Mutating a nanobody against a NifU family protein

The target is the SUF system NifU family Fe-S cluster assembly protein from an unclassified Massilia.

Target sequence, possibly a single domain: MTNAQILYQDEILKYGRQPNNRGVLADANLQLQGDSPICGDHLRLYLRVDAGRVQAVSFSSSACCALCMASASMMTDAIKGLSIAGARALREQFPAMVAGDVDAGERLQTPQLAGLRVFERIRDVPSRTECVSLSWNTLGTLLSTAHIARSNIAELAE

Starting nanobody, numbered sequentially along the chain: QVQLVESGGGSVQAGGSLRLSCAASGNISSINYMGWFRQGPGKEREGVASISRSSGGTYYTDSVKGRFTISQDNAKNTIYLQMNSLKPEDTAMYFCAGIIITRDSSGNVSIDNYWGRGTQVTVSS

Computed backbone of the complex, before any changes:
Amino acid sequence: MTNAQILYQDEILKYGRQPNNRGVLADANLQLQGDSPICGDHLRLYLRVDAGRVQAVSFSSSACCALCMASASMMTDAIKGLSIAGARALREQFPAMVAGDVDAGERLQTPQLAGLRVFERIRDVPSRTECVSLSWNTLGTLLSTAHIARSNIAELAE
Amino acid sequence: QVQLVESGGGSVQAGGSLRLSCAASGNISSINYMGWFRQGPGKEREGVASISRSSGGTYYTDSVKGRFTISQDNAKNTIYLQMNSLKPEDTAMYFCAGIIITRDSSGNVSIDNYWGRGTQVTVSS
Repeated sequence: MTNAQILYQDEILKYGRQPNNRGVLADANLQLQGDSPICGDHLRLYLRVDAGRVQAVSFSSSACCALCMASASMMTDAIKGLSIAGARALREQFPAMVAGDVDAGERLQTPQLAGLRVFERIRDVPSRTECVSLSWNTLGTLLSTAHIARSNIAELAE
Repeated sequence: QVQLVESGGGSVQAGGSLRLSCAASGNISSINYMGWFRQGPGKEREGVASISRSSGGTYYTDSVKGRFTISQDNAKNTIYLQMNSLKPEDTAMYFCAGIIITRDSSGNVSIDNYWGRGTQVTVSS
């Protein structure tokens, strides 16, 4: 059972309607627009990274479905306070879980991370994978861009 | 309004070489950096190399350092990625990126990327 049971779990509905961490982060030192051409969702991710840690995080959205909103809410809750390395590791674990890697899902054991397992069965609804993945892909691209532009960003940050 | 057109992808055997090109056109004056990203099957798009349009400073991710070389021809608004000693794990869609990095008076940094369509690189064992 059933696409509806997968898509309309209580936590997905809750965070889809009232997501945590929605808004513009005025003191963000990294931000990136994320767009999904498949579902038409759009969001912008904001990070405040200090001393290698995600000190604050938010997202804003002009067009984001309930799955995208819930995923962004839970992703931002999960990475707040993590080291950059921790955020990257989680960014790798979540898509692996969605792709069917049972071990990746089982590694999400803290209460804050265990909530992400509500998305584990989205692999059975592949048409909605893009909605769930948008915030995570945006995070991955943002961290990767910051990484490869590190010497150039350091020039700007001084 | 920015167009990025990649070329040079293809199939090679492990140990081989390819050279990718990316020509930028349109309203490119705001692009501070250009770079190459790649996305393998089932993976996120990861940064590979970047070059500053003004200073020529370069950066490489660790997995390609010593094997890949990014360069630019600013008269043609084109960047290149020379890829040597290719490995099967280098197989990916390679995307050119125009990277805009801006800083406000408070020190906040905003990153925006323009993307090309990508060019496939396949490295067989």

All structures and binding effects described here come from computation, not experiment.

Is the binder mutation I111T, in CDR3, worth pursuing? No, it is predicted to bind worse than the starting design, which remains the incumbent. Threonine is smaller and more polar than isoleucine, but neither design can be placed reliably on the target, so contacts cannot explain the loss.

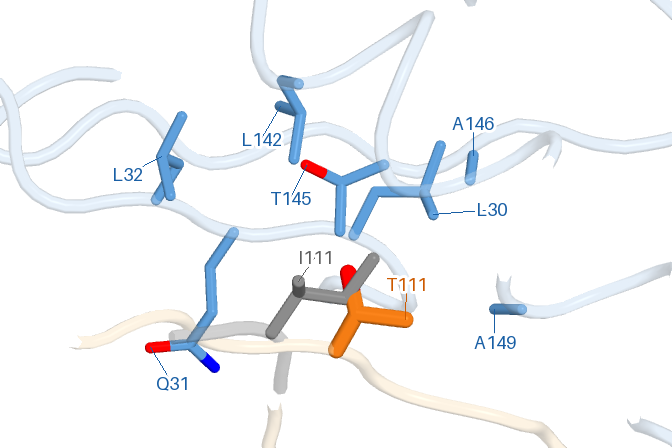
Binder mutation I111T, with the old side chain gray, the new one orange, and target residues including L32, T145 and A146 blue. Dashes in these pictures mark polar contacts in a single prediction; a bond that most other predictions lack is treated as absent in the text.

Would S50G/D112N/N113K improve, impair or maintain binding? It is predicted to impair it. The mutant removes a CDR2 side chain and makes CDR3 more positive. Its placement is uncertain, and no single mutation can be blamed.

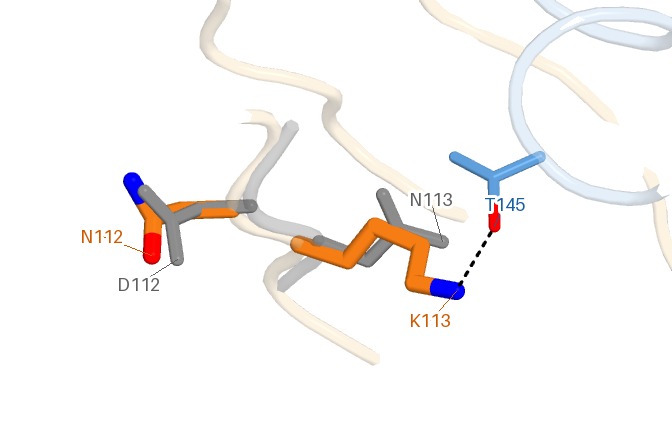
D112N and N113K near target T145, with the old binder overlaid on the new pose.

Does S52V make the nanobody a weaker binder? Yes, by prediction. Valine replaces a small polar CDR2 side chain with a branched, nonpolar one, but there is no dependable pose to show why that hurts.

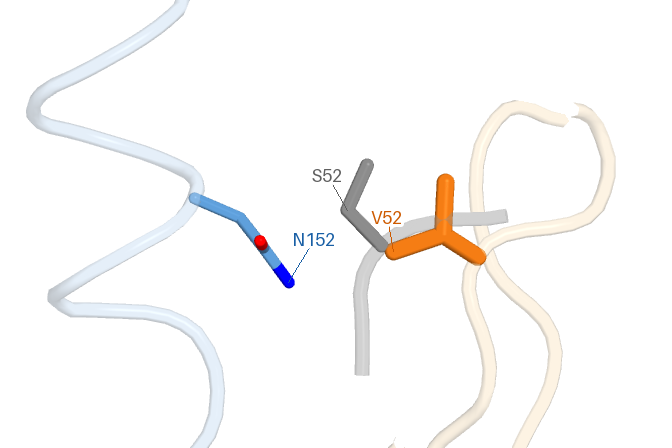
S52V beside target N152.

How should S50Y/S52T rank against the incumbent? Below it in predicted binding. Both mutations enlarge CDR2 side chains while keeping a hydroxyl, and the binding geometry remains unresolved.

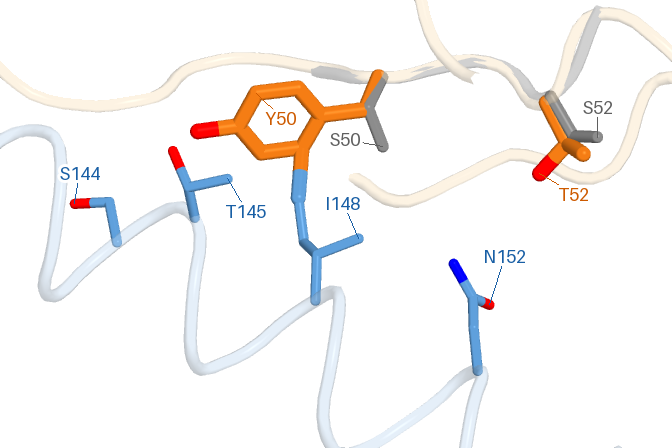
S50Y and S52T near target S144, T145, I148 and N152, with the old binder overlaid on the new pose.

In what direction, if any, would S52L/I99F/R103W move binding? Downward, in the computation. Adding hydrophobic bulk to CDR2 and CDR3 yields no trustworthy complex, and the starting design stays.

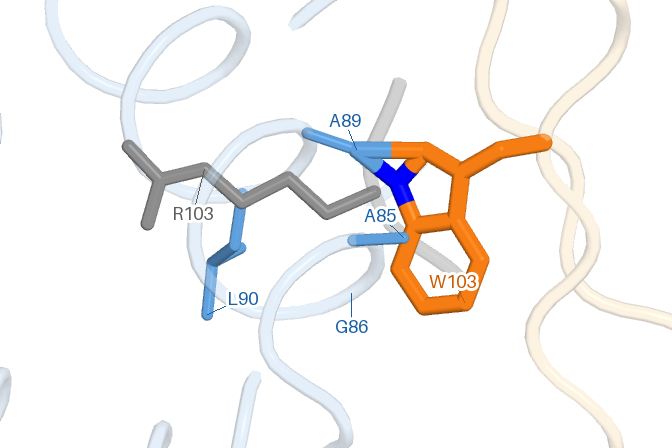
R103W near target A85, G86, A89 and L90, with the old binder overlaid on the new pose.

Is Y33M/S110H worth pursuing? Yes, it is predicted to bind better, and it becomes the incumbent. The nanobody now has a well-defined pose. In CDR1, the flexible, nonpolar M33 rests against the target's helical A149 and N152. In CDR3, H110 lies against Q31 on a target strand and hydrogen-bonds to it, perhaps because histidine reaches farther than serine. The gain could come from either mutation or both.

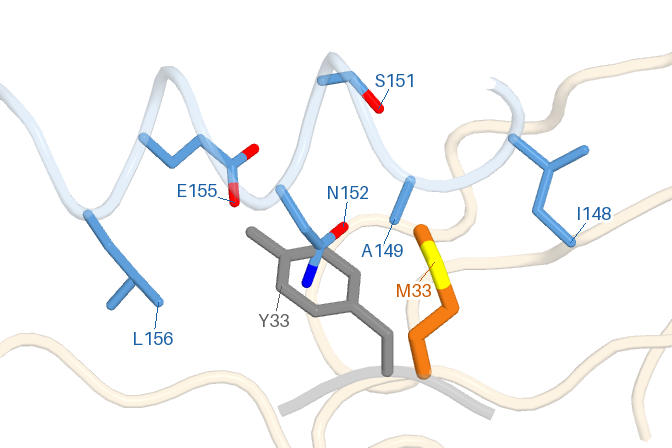
Y33M among target residues including I148, A149 and N152.

Is N113G likely to improve, impair or maintain binding? The prediction is impaired binding. The incumbent's N113, in CDR3, hydrogen-bonds to target T145. Glycine has no side chain to offer and also loosens the backbone, either of which may explain why the pose becomes uncertain.

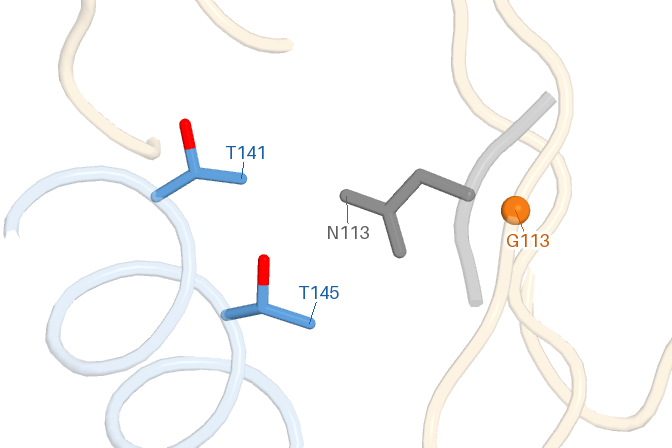
N113G near target T141 and T145, with the mutant overlaid on the earlier pose.

Would R103H weaken binding? Yes, the modelled binding is far weaker. In CDR3, R103 touches target A157 and hydrogen-bonds to the backbone of L156 and A157. Histidine, shorter and mostly uncharged, probably cannot reach those backbone oxygens, and the mutant has no reliable placement.

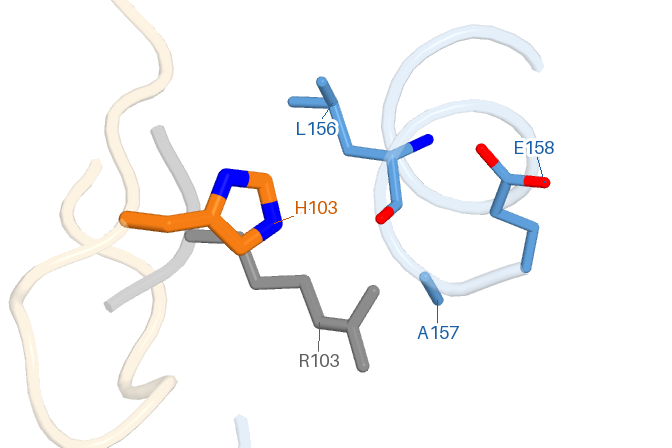
R103H near target L156, A157 and E158, with the mutant overlaid on the earlier pose.

Where does R103I rank against the incumbent? Below it in predicted binding. Isoleucine offers nonpolar surface but no side-chain hydrogen-bond donor. The pose is again doubtful, suggesting that packing alone cannot replace arginine's bonds to the end of the target helix.

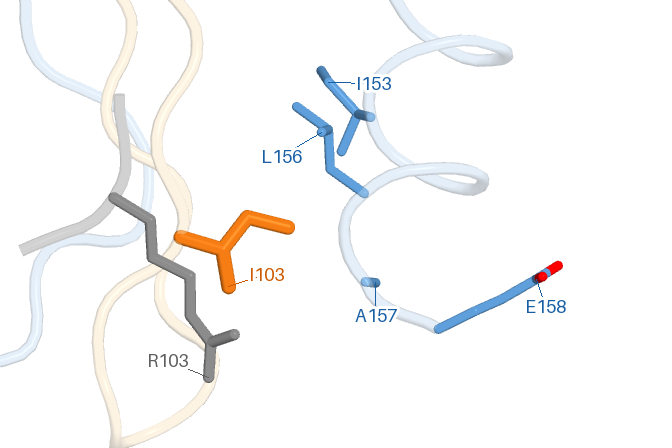
R103I beside target I153, L156, A157 and E158.

Which way, if at all, would R103W alone move binding? Sharply downward, by prediction, with no settled pose. Tryptophan is large and has one donor, but on a rigid ring. Together, the replacements at this position suggest that arginine's flexible reach and multiple donors matter more than bulk.

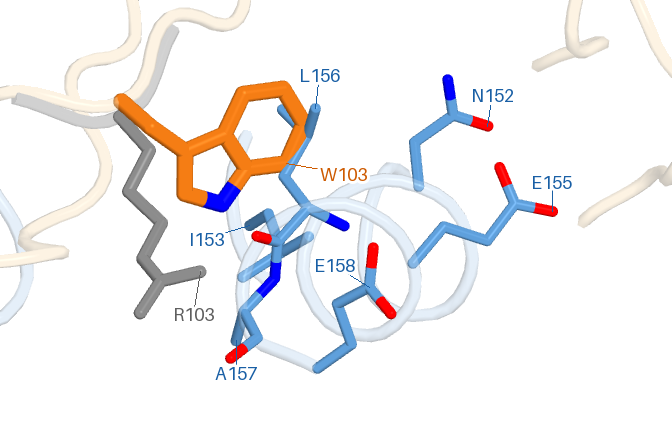
R103W near target residues including I153, L156 and A157, with the mutant overlaid on the earlier pose.

Does Y59I/I99Q merit pursuing? No, it is expected to bind far worse. The incumbent's Y59, in CDR2, hydrogen-bonds to target H147 and leans on H147 and I148, while its I99, in CDR3, meets target T145. The mutant gives up an aromatic ring and hydroxyl at one site and turns the other polar. Either could unsettle the grip on the helix, and no clear pose survives.

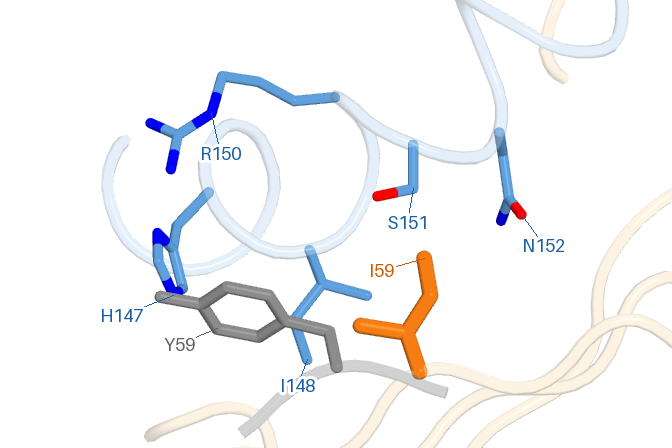
Y59I beside target residues including H147 and I148.

Should N113Y improve, impair or maintain binding? It is predicted to impair it severely. Tyrosine is probably too long to reproduce asparagine's hydrogen bond to target T145, and the complex becomes uncertain. Since glycine also loses, this position seems to suit a compact polar side chain.

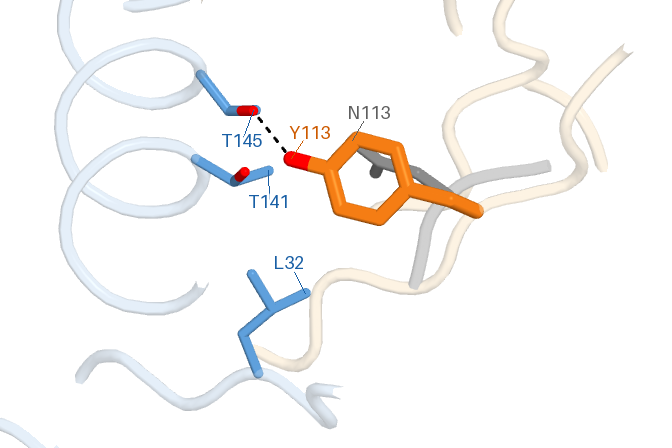
N113Y near target L32, T141 and T145.

Does I101T make a weaker binder? No, it is computed to be about equivalent, and the incumbent stays. In CDR3, I101 packs against target I153 and L156, whereas threonine only grazes those two and N152. That packing apparently contributes little.

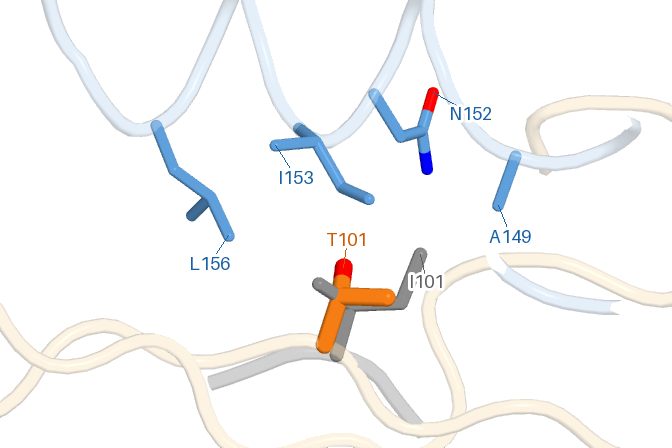
I101T beside target A149, N152, I153 and L156.

How does N108L rank against the incumbent? Above it in predicted binding, so it is carried forward. Asparagine at this CDR3 position touches target A28 and hydrogen-bonds to the backbone of A26. Leucine gives up that bond but spreads across target A28, N29, L30, Q31 and Y46. Binder V109 also gains contact with target L30, while binder W115 leaves target T141. Broader coverage of the strands plausibly outweighs a hydrogen bond to a loop.

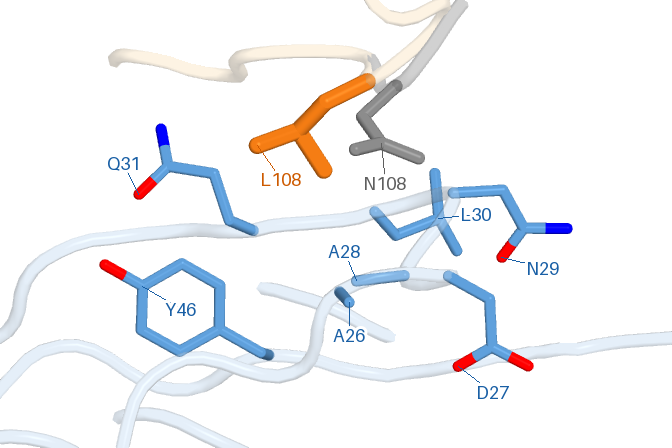
N108L with target A26 through Q31 and Y46.

In what direction, if any, would I111L shift binding? Strongly upward, by prediction, making this mutant the incumbent. Both side chains contact target L32, T145 and A146, and the backbone hydrogen bond to target Q31 persists. Leucine also reaches target I153, which binder I101 stops touching. Moving the side chain's branch away from the backbone may improve the fit between strand and helix, though so modest a contact change does not fully explain so large a gain.

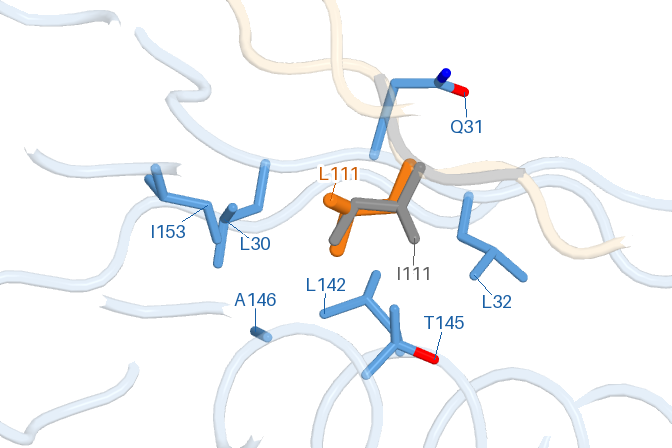
I111L among target residues including L32, T145, A146 and I153.

Is S29D/L111M/D112Y worth pursuing? Yes, it is predicted to bind better, and all three mutations are kept. Binder position 29, in CDR1, has no lasting target contact before or after. Binder M111 retains the backbone bond to target Q31 and the packing against L32, T145 and A146, exchanging I153 for L30 and L142. Binder D112 has no stable partner, whereas Y112 lies against target Q33 and hydrogen-bonds to D35, an acidic residue that aspartate would tend to repel. Binder H110 loses its packing against target Q31. The CDR3 mutations are the likelier contributors, but neither is tested alone.

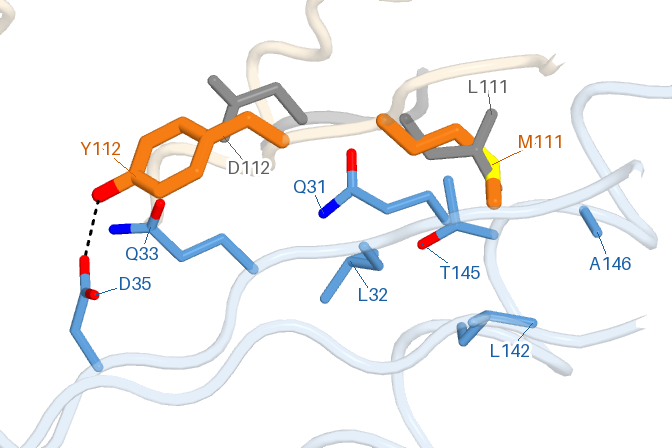
L111M and D112Y with target residues including L32, Q33, D35 and L142.

Would L108N/M111I improve, impair or maintain binding? It is predicted to impair it greatly, so the incumbent stands. Restoring N108 recovers the bond to the target's A26 backbone, but its packing retreats to loop residues D27 and A28. Binder I111 touches only target L30 and A146. Binder positions 109 and 111 both lose their backbone bonds to target Q31, and Y112 loses its bond to target D35. New contacts from binder G47 to target S144 and binder I101 to target I153 do not compensate. Together, the reversions appear to loosen CDR3 from the strand.

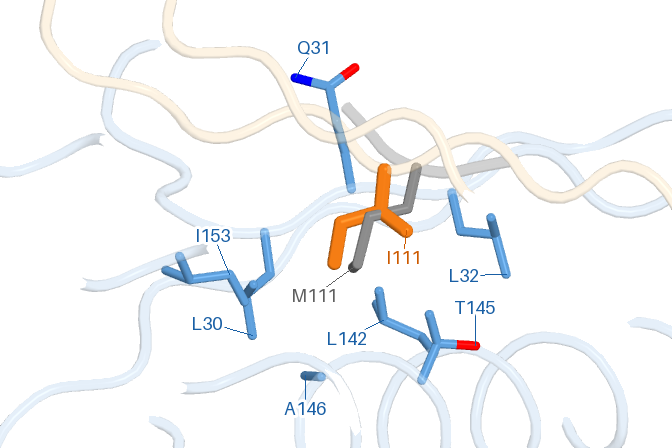
M111I among target residues including L30, Q31, L32 and A146.

The best design overall is Y33M/S110H with S29D/N108L/I111M/D112Y added, predicted to bind far better than the start and with a confidently modelled interface: QVQLVESGGGSVQAGGSLRLSCAASGNIDSINMMGWFRQGPGKEREGVASISRSSGGTYYTDSVKGRFTISQDNAKNTIYLQMNSLKPEDTAMYFCAGIIITRDSSGLVHMYNYWGRGTQVTVSS

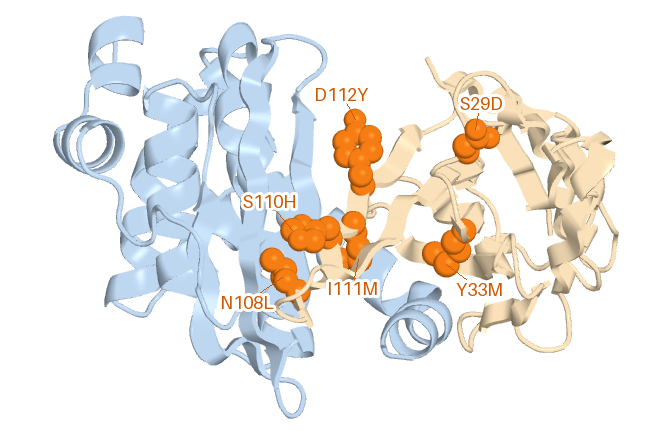
The final complex, with the target pale blue, the binder pale orange, and side chains that differ from the start as orange spheres.

The predictions favor a binder that holds both the target's N29 to Q33 strand and its helical surface from T141 to A157. Along the strand, they favor CDR3 backbone pairing through V109 and M111, a nonpolar leucine at 108, and hydrogen-bonding rings at 110 and 112 facing target Q31 and D35. Binder position 111, between strand and helix, fares best with leucine or methionine, both hydrophobic and unbranched next to the backbone.

Along the helix, the models favor a long hydrogen-bond donor, binder R103, which in the final complex bonds to the backbone of target I153, and a compact polar N113 facing target T145. Binder M33, F37, Y59 and I99 supply packing, S50, S55 and Y59 add hydrogen bonds, and framework E44 forms a salt bridge with target R91. Binder position 101 tolerates threonine. The predictions argue against replacing the binder's R103 or N113, changing Y59 and I99 together, or using asparagine at 108 and a beta-branched residue at 111.